The target was the UPF0235 protein HC869_02820 from Alphaproteobacteria, or possibly one domain of it: MGLGGDPWRRGKSGIEVRARVVPRSSKDQVEGIDETPQGPALRVRVRAVPDKGQANRSVEKTVADWLGVPRTSVAITAGTTSRVKLVAIAGKPDFVEAVIRDRVAELKPS

The starting binder was a nanobody (VHH) of 113 residues: DVQLQASGGGSVQAGGSLRLSCVASQNGFEIMLPGWYRQVPGSQRERVALIHKDDTLYAGSVEGRFTISRDNAKNSIYLQMNNLKPEDSAVYYCRARDSRLYWGQGTQVTVSS

Modelled complex:
Amino acid sequence: MGLGGDPWRRGKSGIEVRARVVPRSSKDQVEGIDETPQGPALRVRVRAVPDKGQANRSVEKTVADWLGVPRTSVAITAGTTSRVKLVAIAGKPDFVEAVIRDRVAELKPS
Amino acid sequence: DVQLQASGGGSVQAGGSLRLSCVASQNGFEIMLPGWYRQVPGSQRERVALIHKDDTLYAGSVEGRFTISRDNAKNSIYLQMNNLKPEDSAVYYCRARDSRLYWGQGTQVTVSS
């Protein structure tokens, strides 16, 4: 039960996912779902320091690895300097939705 | 509730082909997200292929060589594996999910050089 529905939604170019980034972590991992004022978000840990492009590239890689999709199909589209980011996933929306829903079902709420 | 039975594994020389089958005991891969996974001893299971309606997703290492397909009348999914390499040797599992996660028993694939 969160402030909104799922941490993902359909956008103009495909699926968008909200991510709350935890930098300087011991691992690169999607761990769970956090509630944020903007709504539910994936909790994404990255080893990268909160340096401009380093953390963002790590988030994109970590999300792509978690979904099992090509890294080039994952890009941050908003919140590039923010702890809470929007991450776009390219591909057919019905299919990307099915994959994300499956992966989210295996996460535990925080 | 749903039981998955995987079969079709075996030994083959590099360059050969095998076809894996997975049969579900009840309806219906149409409402599940079925796929094939594989595991080498000492490693985590890795996703090999998924199918959802007409859409498929393959691991990069198998793309172009493996084809996942579905036959809803037989409650089955298949993995056609062509141009097999020694690196493809693993135990292969079928998996499906709706509100619950279902795994089949593994079937061994061994590719000799």
């Amino acid at each position: 039960m969160g402030l909104g529905g799922d941490p993902w939604r359909r956008g103009k170019s495909g699926i968008e996912v909200r991510a709350r980034v935890v930098p300087r972590s011991s691992k690169d991992q999607v761990e769970g779902i956090d509630e944020t004022p903007q709504g539910p978000a994936l909790r994404v840990r990255v080893r990268a320091v909160p340096d401009k492009g380093q953390a963002n590239r790590s988030v994109e890689k970590t999300v792509a690895d978690w979904l099992g999709v090509p890294r080039t199909s994952v890009a941050i589209t908003a919140g590039t300097t923010s702890r809470v980011k929007l991450v776009a996933i390219a591909g057919k929306p019905d299919f990307v939705e099915a994959v994300i829903r499956d992966r989210v079902a295996e996460l535990k709420p925080s | 509730d749903v039981q998955l039975q995987a079969s079709g594994g075996g030994s083959v020389q590099a360059g050969g082909s095998l076809r894996l089958s997975c049969v579900a005991s009840q309806n219906g891969f149409e409402i599940m997200l079925p796929g094939w996974y594989r595991q080498v001893p000492g490693s985590q299971r890795e996703r090999v292929a998924l199918i959802h309606k007409d859409d498929t997703l393959y691991a990069g290492s198998v793309e172009g060589r493996f084809t996942i397909s579905r036959d809803n009348a037989k409650n089955s999914i298949y993995l056609q594996m062509n141009n097999l390499k020694p690196e493809d040797s693993a135990v292969y599992y079928c998996r499906a999910r709706d509100s619950r996660l279902y795994w089949g028993q593994g079937t061994q694939v061994t590719v000799s050089s």

All structures and effects on binding described here were computed, and none was measured. Residues are numbered sequentially along each chain, not by an antibody scheme.

The site was largely helical. It combined a nonpolar patch around target F95 and A98 with the acidic residues D102 and E106, and was bordered by target K92 and the stretch from L67 to V69. In the starting model, binder L33 in CDR1 lay against target A98 and D102. From CDR2, H52, D55 and L57 gathered around target F95, with D55 also forming a salt bridge to target K92. From CDR3, R95 and R97 paired with target D102 and E106. Framework residue R47 donated a hydrogen bond to the backbone of target L67, close to the like charge of target R103.

## Mutant 1: L33F/T56N

Once L33F/T56N was made, the predicted interaction with the target was severely undermined. Binder L33 had rested against target A98 and D102, while T56 in CDR2 only grazed target F95. The mutant could not be placed reliably on the target. A phenyl ring may have been too bulky at position 33, but the two mutations were not separated.

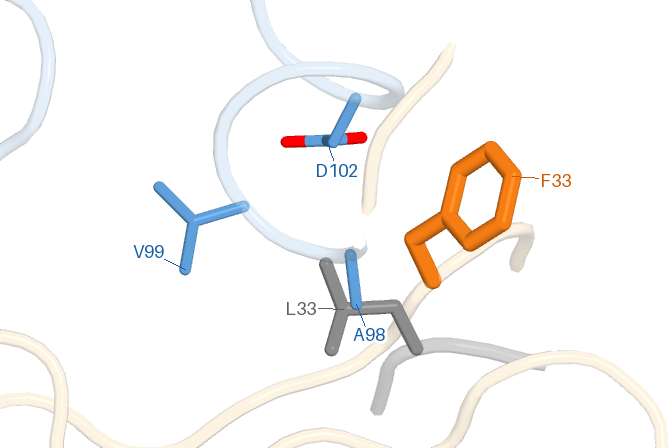
L33F beside target A98, V99 and D102, with the old side chain in gray, the new one in orange and target residues in blue. Dashes in these pictures mark polar contacts in a single prediction; a bond that most other predictions lack is treated as absent in the text.

## Mutant 2: R95Q

With R95Q, predicted binding weakened sharply. Binder R95 had formed salt bridges with target D102 and E106, and without it no dependable model of the complex emerged. Glutamine can form hydrogen bonds but is shorter and uncharged, which probably made it a poor partner for these carboxylates.

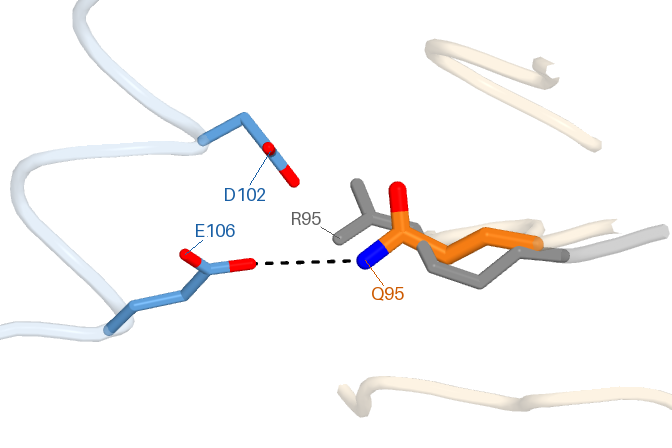
R95Q shown with target D102 and E106.

## Mutant 3: H52F/D55S

In the H52F/D55S variant, the modelled association was stronger than in the starting design, and this became the best design so far. Binder F52 kept the histidine's contacts with target F95 and A98 and also reached D94. Binder S55 still touched target F95 but gave up the contact and salt bridge with K92. A more hydrophobic ring plausibly suited the nonpolar patch, although this comparison alone could not apportion the gain.

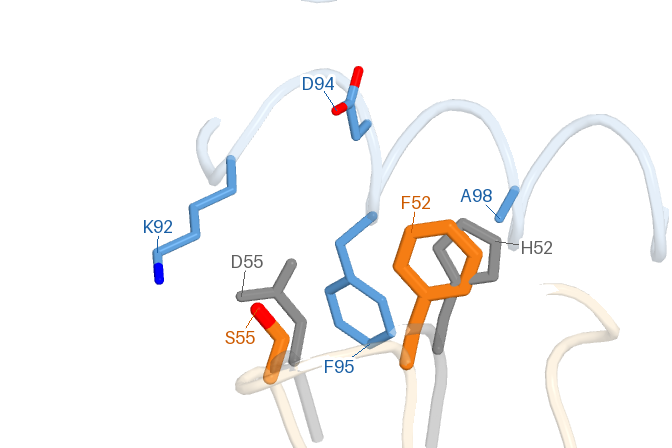
H52F/D55S alongside target K92, D94, F95 and A98.

## Mutant 4: L33M

For the L33M variant, the interface was predicted to bind far worse than that of the best design so far. Methionine met the same target residues as leucine did in this background, A98, V99 and D102, and binder L57 gained a contact with target G68. The contacts therefore did not explain the loss, though a longer, more flexible side chain may have fitted the helix less snugly.

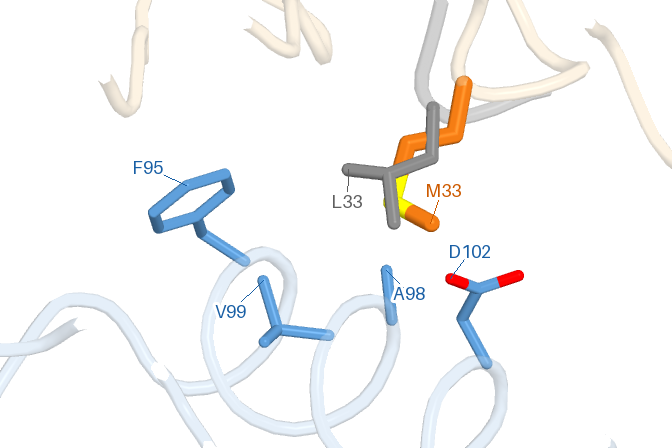
L33M near target F95, A98, V99 and D102.

## Mutant 5: I31T

Once I31T was made, the computed interaction was strengthened, and the mutation was carried forward with H52F/D55S. Neither isoleucine nor threonine at this CDR1 position made lasting contact with the target. Any benefit of the smaller, more polar side chain was presumably indirect.

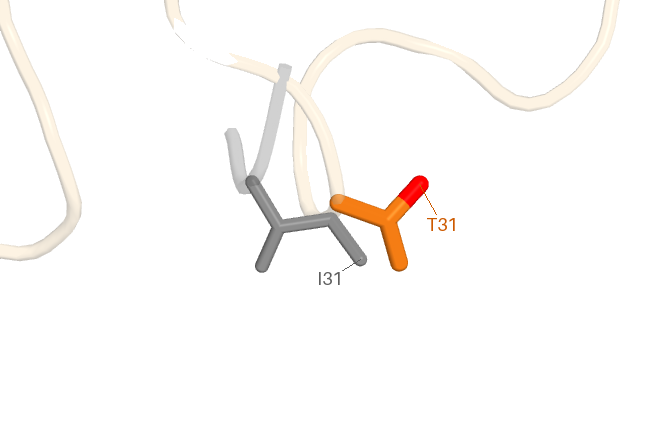
I31T, with no target residue near enough to be drawn.

## Mutant 6: L57A

With L57A, modelled binding weakened. Binder L57 in CDR2 had spanned target G68, V69 and F95, whereas alanine reached only F95. Trimming the side chain to a methyl group probably left part of this nonpolar surface uncovered, and leucine was retained.

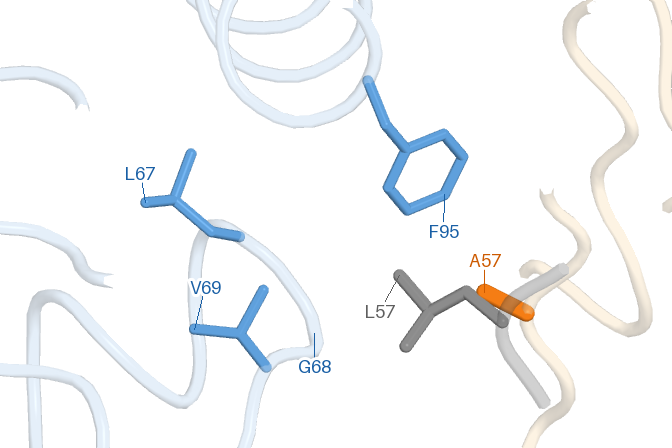
L57A with target L67, G68, V69 and F95.

## Mutant 7: R97Q

In the R97Q variant, the predicted association was far weaker than in the best design so far. Binder R97 had lain along target D102 and A105 while forming salt bridges with D102 and E106. The mutant had no trustworthy bound orientation. As at binder position 95, a neutral amide seemed unable to replace arginine opposite the acidic part of the helix.

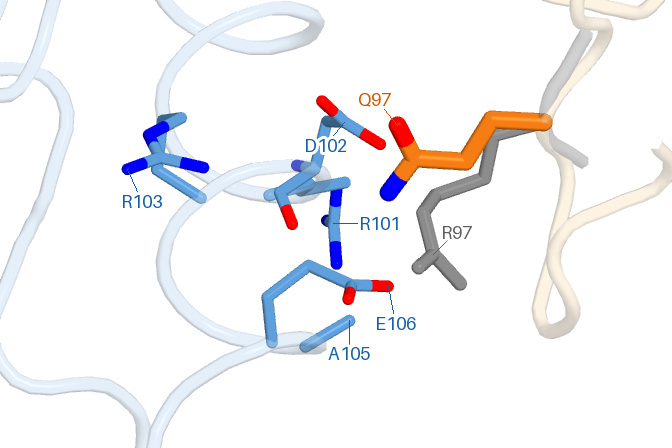
The R97Q variant laid onto the earlier design's pose, with target R101, D102, R103, A105 and E106.

## Mutant 8: S55R

For the S55R variant, the interface was computed to bind far worse. Serine in CDR2 had touched only target F95. Arginine kept that contact but also pressed against target K92, bringing positive charges together. Repulsion and added bulk could both have contributed.

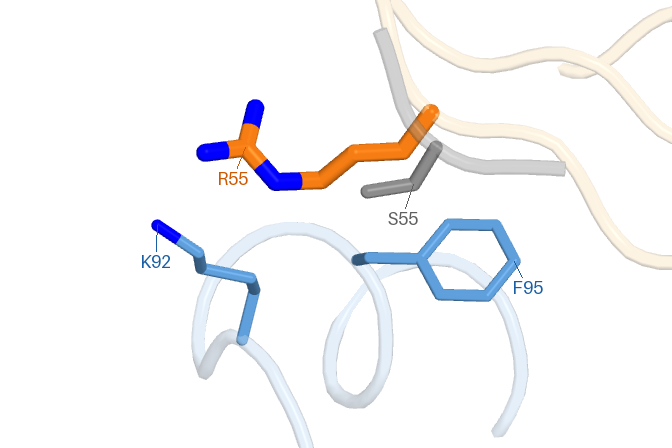
S55R next to target K92 and F95.

## Mutant 9: F52Y

Once F52Y was made, the predicted interaction stayed at about the level of the best design so far. Tyrosine contacted target D94, F95 and A98 just as phenylalanine had. The shared aromatic ring appeared to supply the packing, with the hydroxyl tolerated but of no evident benefit, and binder F52 was kept.

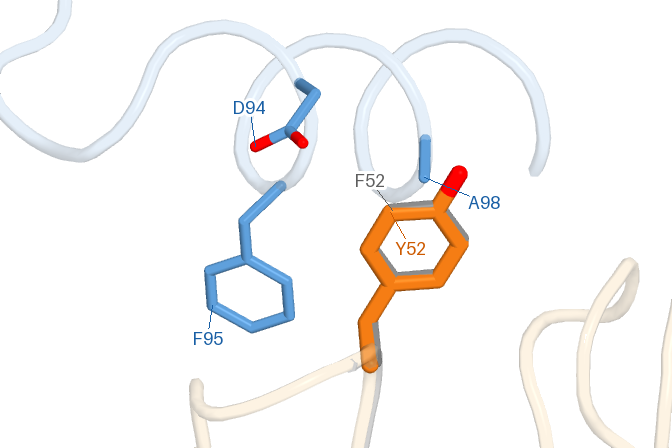
F52Y against target D94, F95 and A98.

## Mutant 10: R95N

With R95N, computed binding fell steeply. The mutation removed the CDR3 charge that had paired with target D102 and E106, and the complex could no longer be modelled with confidence. Asparagine thus fared like glutamine, suggesting that polarity could not substitute for the charge and reach of arginine.

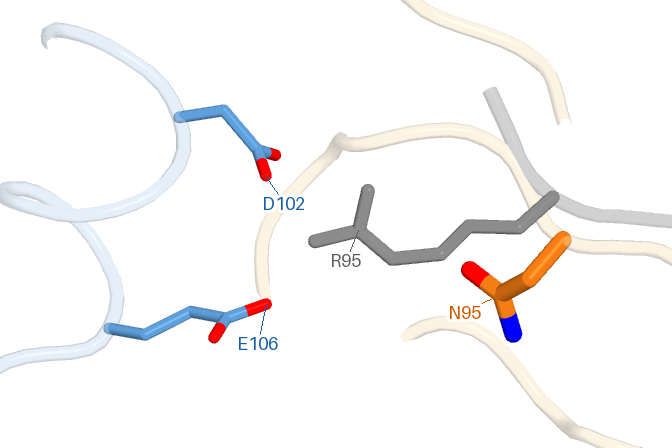
R95N shown with target D102 and E106.

## Mutant 11: T56Q

In the T56Q variant, the association was predicted to be about as strong as in the best design so far. Both threonine and the longer glutamine merely brushed target F95, consistent with a peripheral role for this CDR2 position. The mutation was not carried forward.

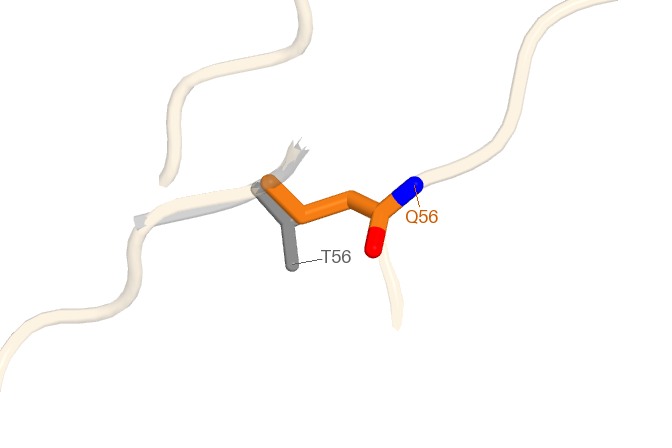
T56Q, with no target residue within drawing distance.

## Mutant 12: S55V/R97A

For the S55V/R97A variant, the modelled interface bound far worse. Binder V55 added target D94 to the existing F95 contact, but A97 lost the salt bridges to target D102 and E106 and only skimmed A105.

The nanobody also shifted. Its L33 exchanged target A98 for R101, its F52 left target D94, and its Y37 gained a hydrogen bond to target D102. Binder R47 traded its hydrogen bond to target L67 for a salt bridge with D102. Given R97Q, loss of the arginine was a likely contributor, although neither mutation was tested alone.

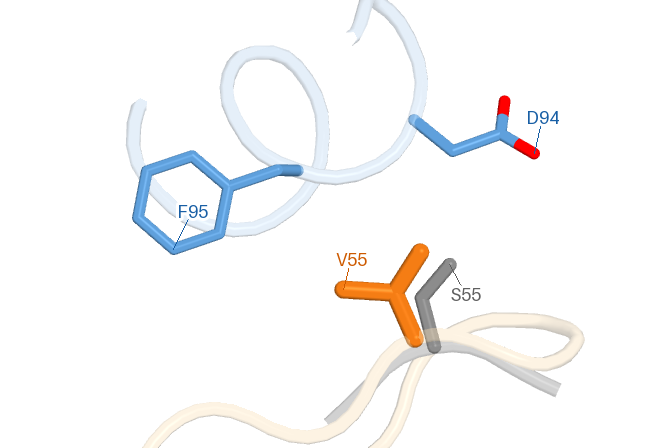
S55V with target D94 and F95, the old binder laid onto the new pose.

## Mutant 13: L33I

Once L33I was made, the computed interaction was greatly undermined. Leucine had fitted against target A98, V99 and D102, whereas its isomer yielded no reliable placement. Isoleucine is similarly hydrophobic but branches closer to the backbone. Together with L33M, and in keeping with L33F/T56N, this suggested that the helix surface favored the particular shape of leucine.

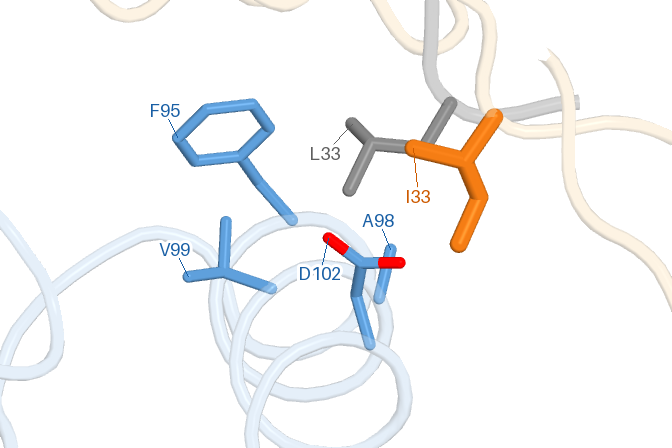
L33I near target F95, A98, V99 and D102.

## Mutant 14: S55F

With S55F, predicted binding weakened greatly. Phenylalanine retained the serine's contact with target F95 and extended to K92, as arginine had. Because an uncharged residue also fared badly, crowding beside target K92 seemed a more general explanation than charge repulsion.

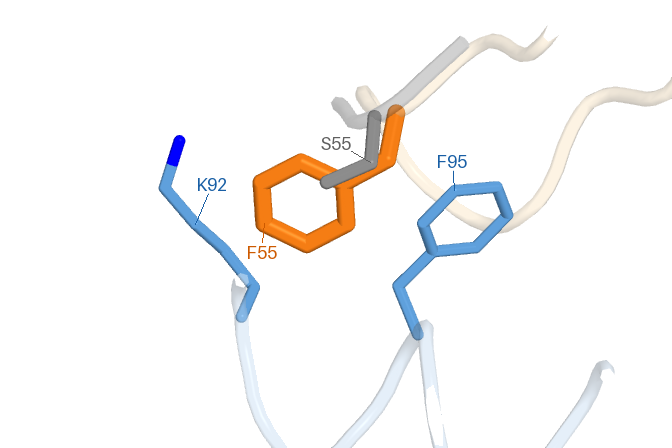
S55F beside target K92 and F95.

## Mutant 15: S99R/R100N

In the S99R/R100N variant, the modelled association was about as strong as in the best design so far. The mutations moved a positive charge one place along CDR3, but neither position engaged the target steadily before or after. Unlike binder R95 and R97, R100 appeared replaceable, at least in this pairing. Neither change was kept.

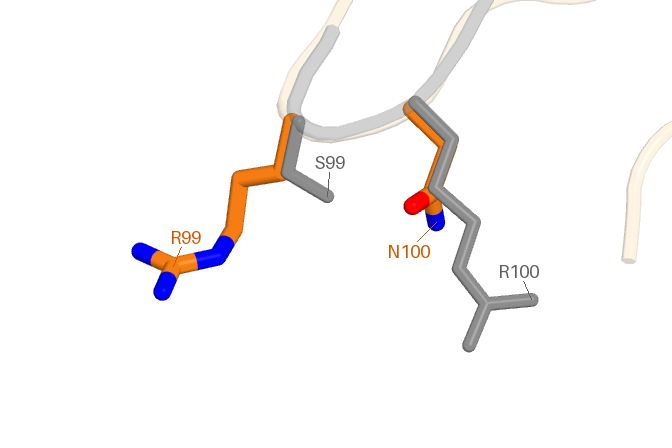
S99R/R100N, with no target residue close enough to appear.

## Mutant 16: S55D

For the S55D variant, the interface was predicted to bind worse. Restoring the original aspartate preserved the contact with target F95 and recovered the contact and salt bridge with K92. This reversion isolated position 55 and indicated that serine was itself beneficial in this background. The cost of stripping water from a carboxylate beside an aromatic ring may have outweighed the ion pair.

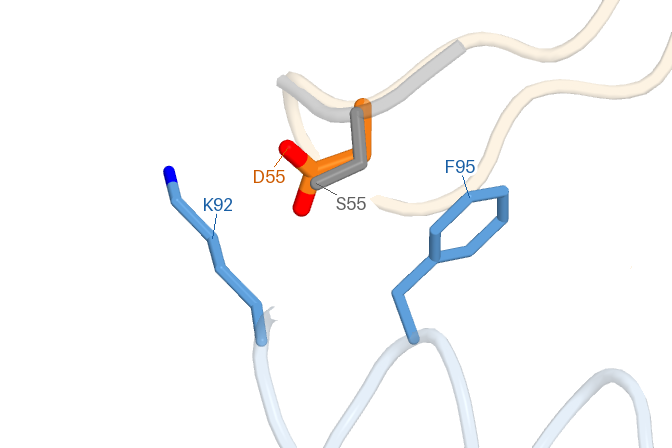
S55D with target K92 and F95.

## Mutant 17: K53H

Once K53H was made, the modelled interaction was undermined. In the best design so far, binder K53 in CDR2 formed a salt bridge with target D94, whereas histidine made no persistent contact. Being shorter and mostly uncharged at neutral pH, histidine was probably unable to sustain the pairing, and lysine was retained.

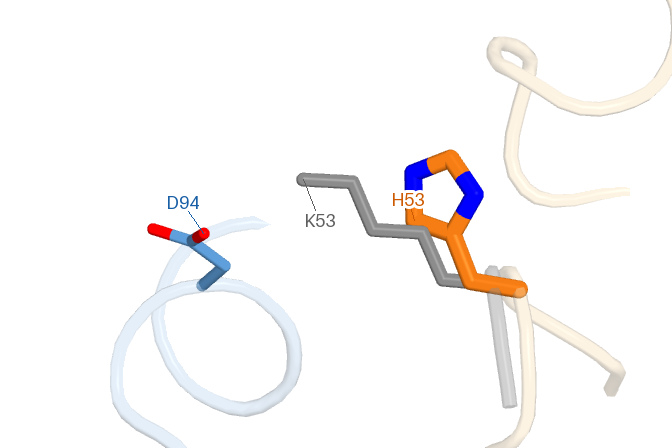
K53H shown with target D94.

## Mutant 18: P34L

With P34L, predicted binding improved, and the mutation was kept. Neither residue at this CDR1 position held a stable contact with the target, so the contacts offered no explanation. Replacing proline may have relaxed the backbone next to binder L33 or improved packing within the nanobody.

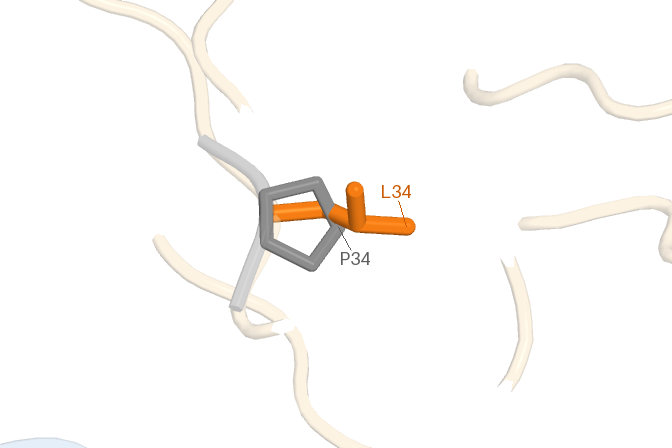
P34L, with no target residue near enough to be shown.

## The final design and the preferences of the site

The best design overall carried I31T/P34L/H52F/D55S: DVQLQASGGGSVQAGGSLRLSCVASQNGFETMLLGWYRQVPGSQRERVALIFKDSTLYAGSVEGRFTISRDNAKNSIYLQMNNLKPEDSAVYYCRARDSRLYWGQGTQVTVSS

It was predicted to bind far better than the starting nanobody, and its interface was modelled with confidence.

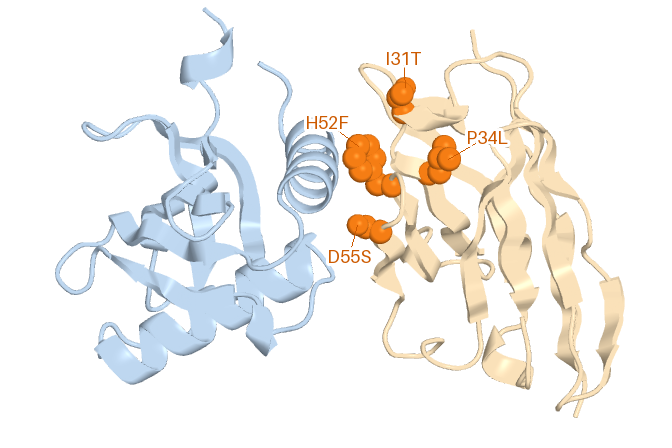
The whole final complex, with the target in pale blue, the binder in pale orange and side chains that differ from the start as orange spheres.

The predictions favored long, positively charged side chains opposite the target's acidic residues: binder R95 and R97 against target D102 and E106, and binder K53 against target D94. The nonpolar patch was best served by leucine at binder position 33 beside target A98, and by an aromatic ring at 52, either phenylalanine or tyrosine, and leucine at 57 around target F95. At binder position 55, the small, neutral serine was preferred even to a residue that formed a salt bridge. Binder T31 and L34 were favored without steady target contact, while the changes T56Q and S99R/R100N made little difference.

The predictions argued against neutralizing binder positions 53, 95 or 97, shortening L57, or placing a bulky or charged residue at 55 beside target K92. They also disfavored every replacement tried for binder L33, including those that would ordinarily be considered conservative.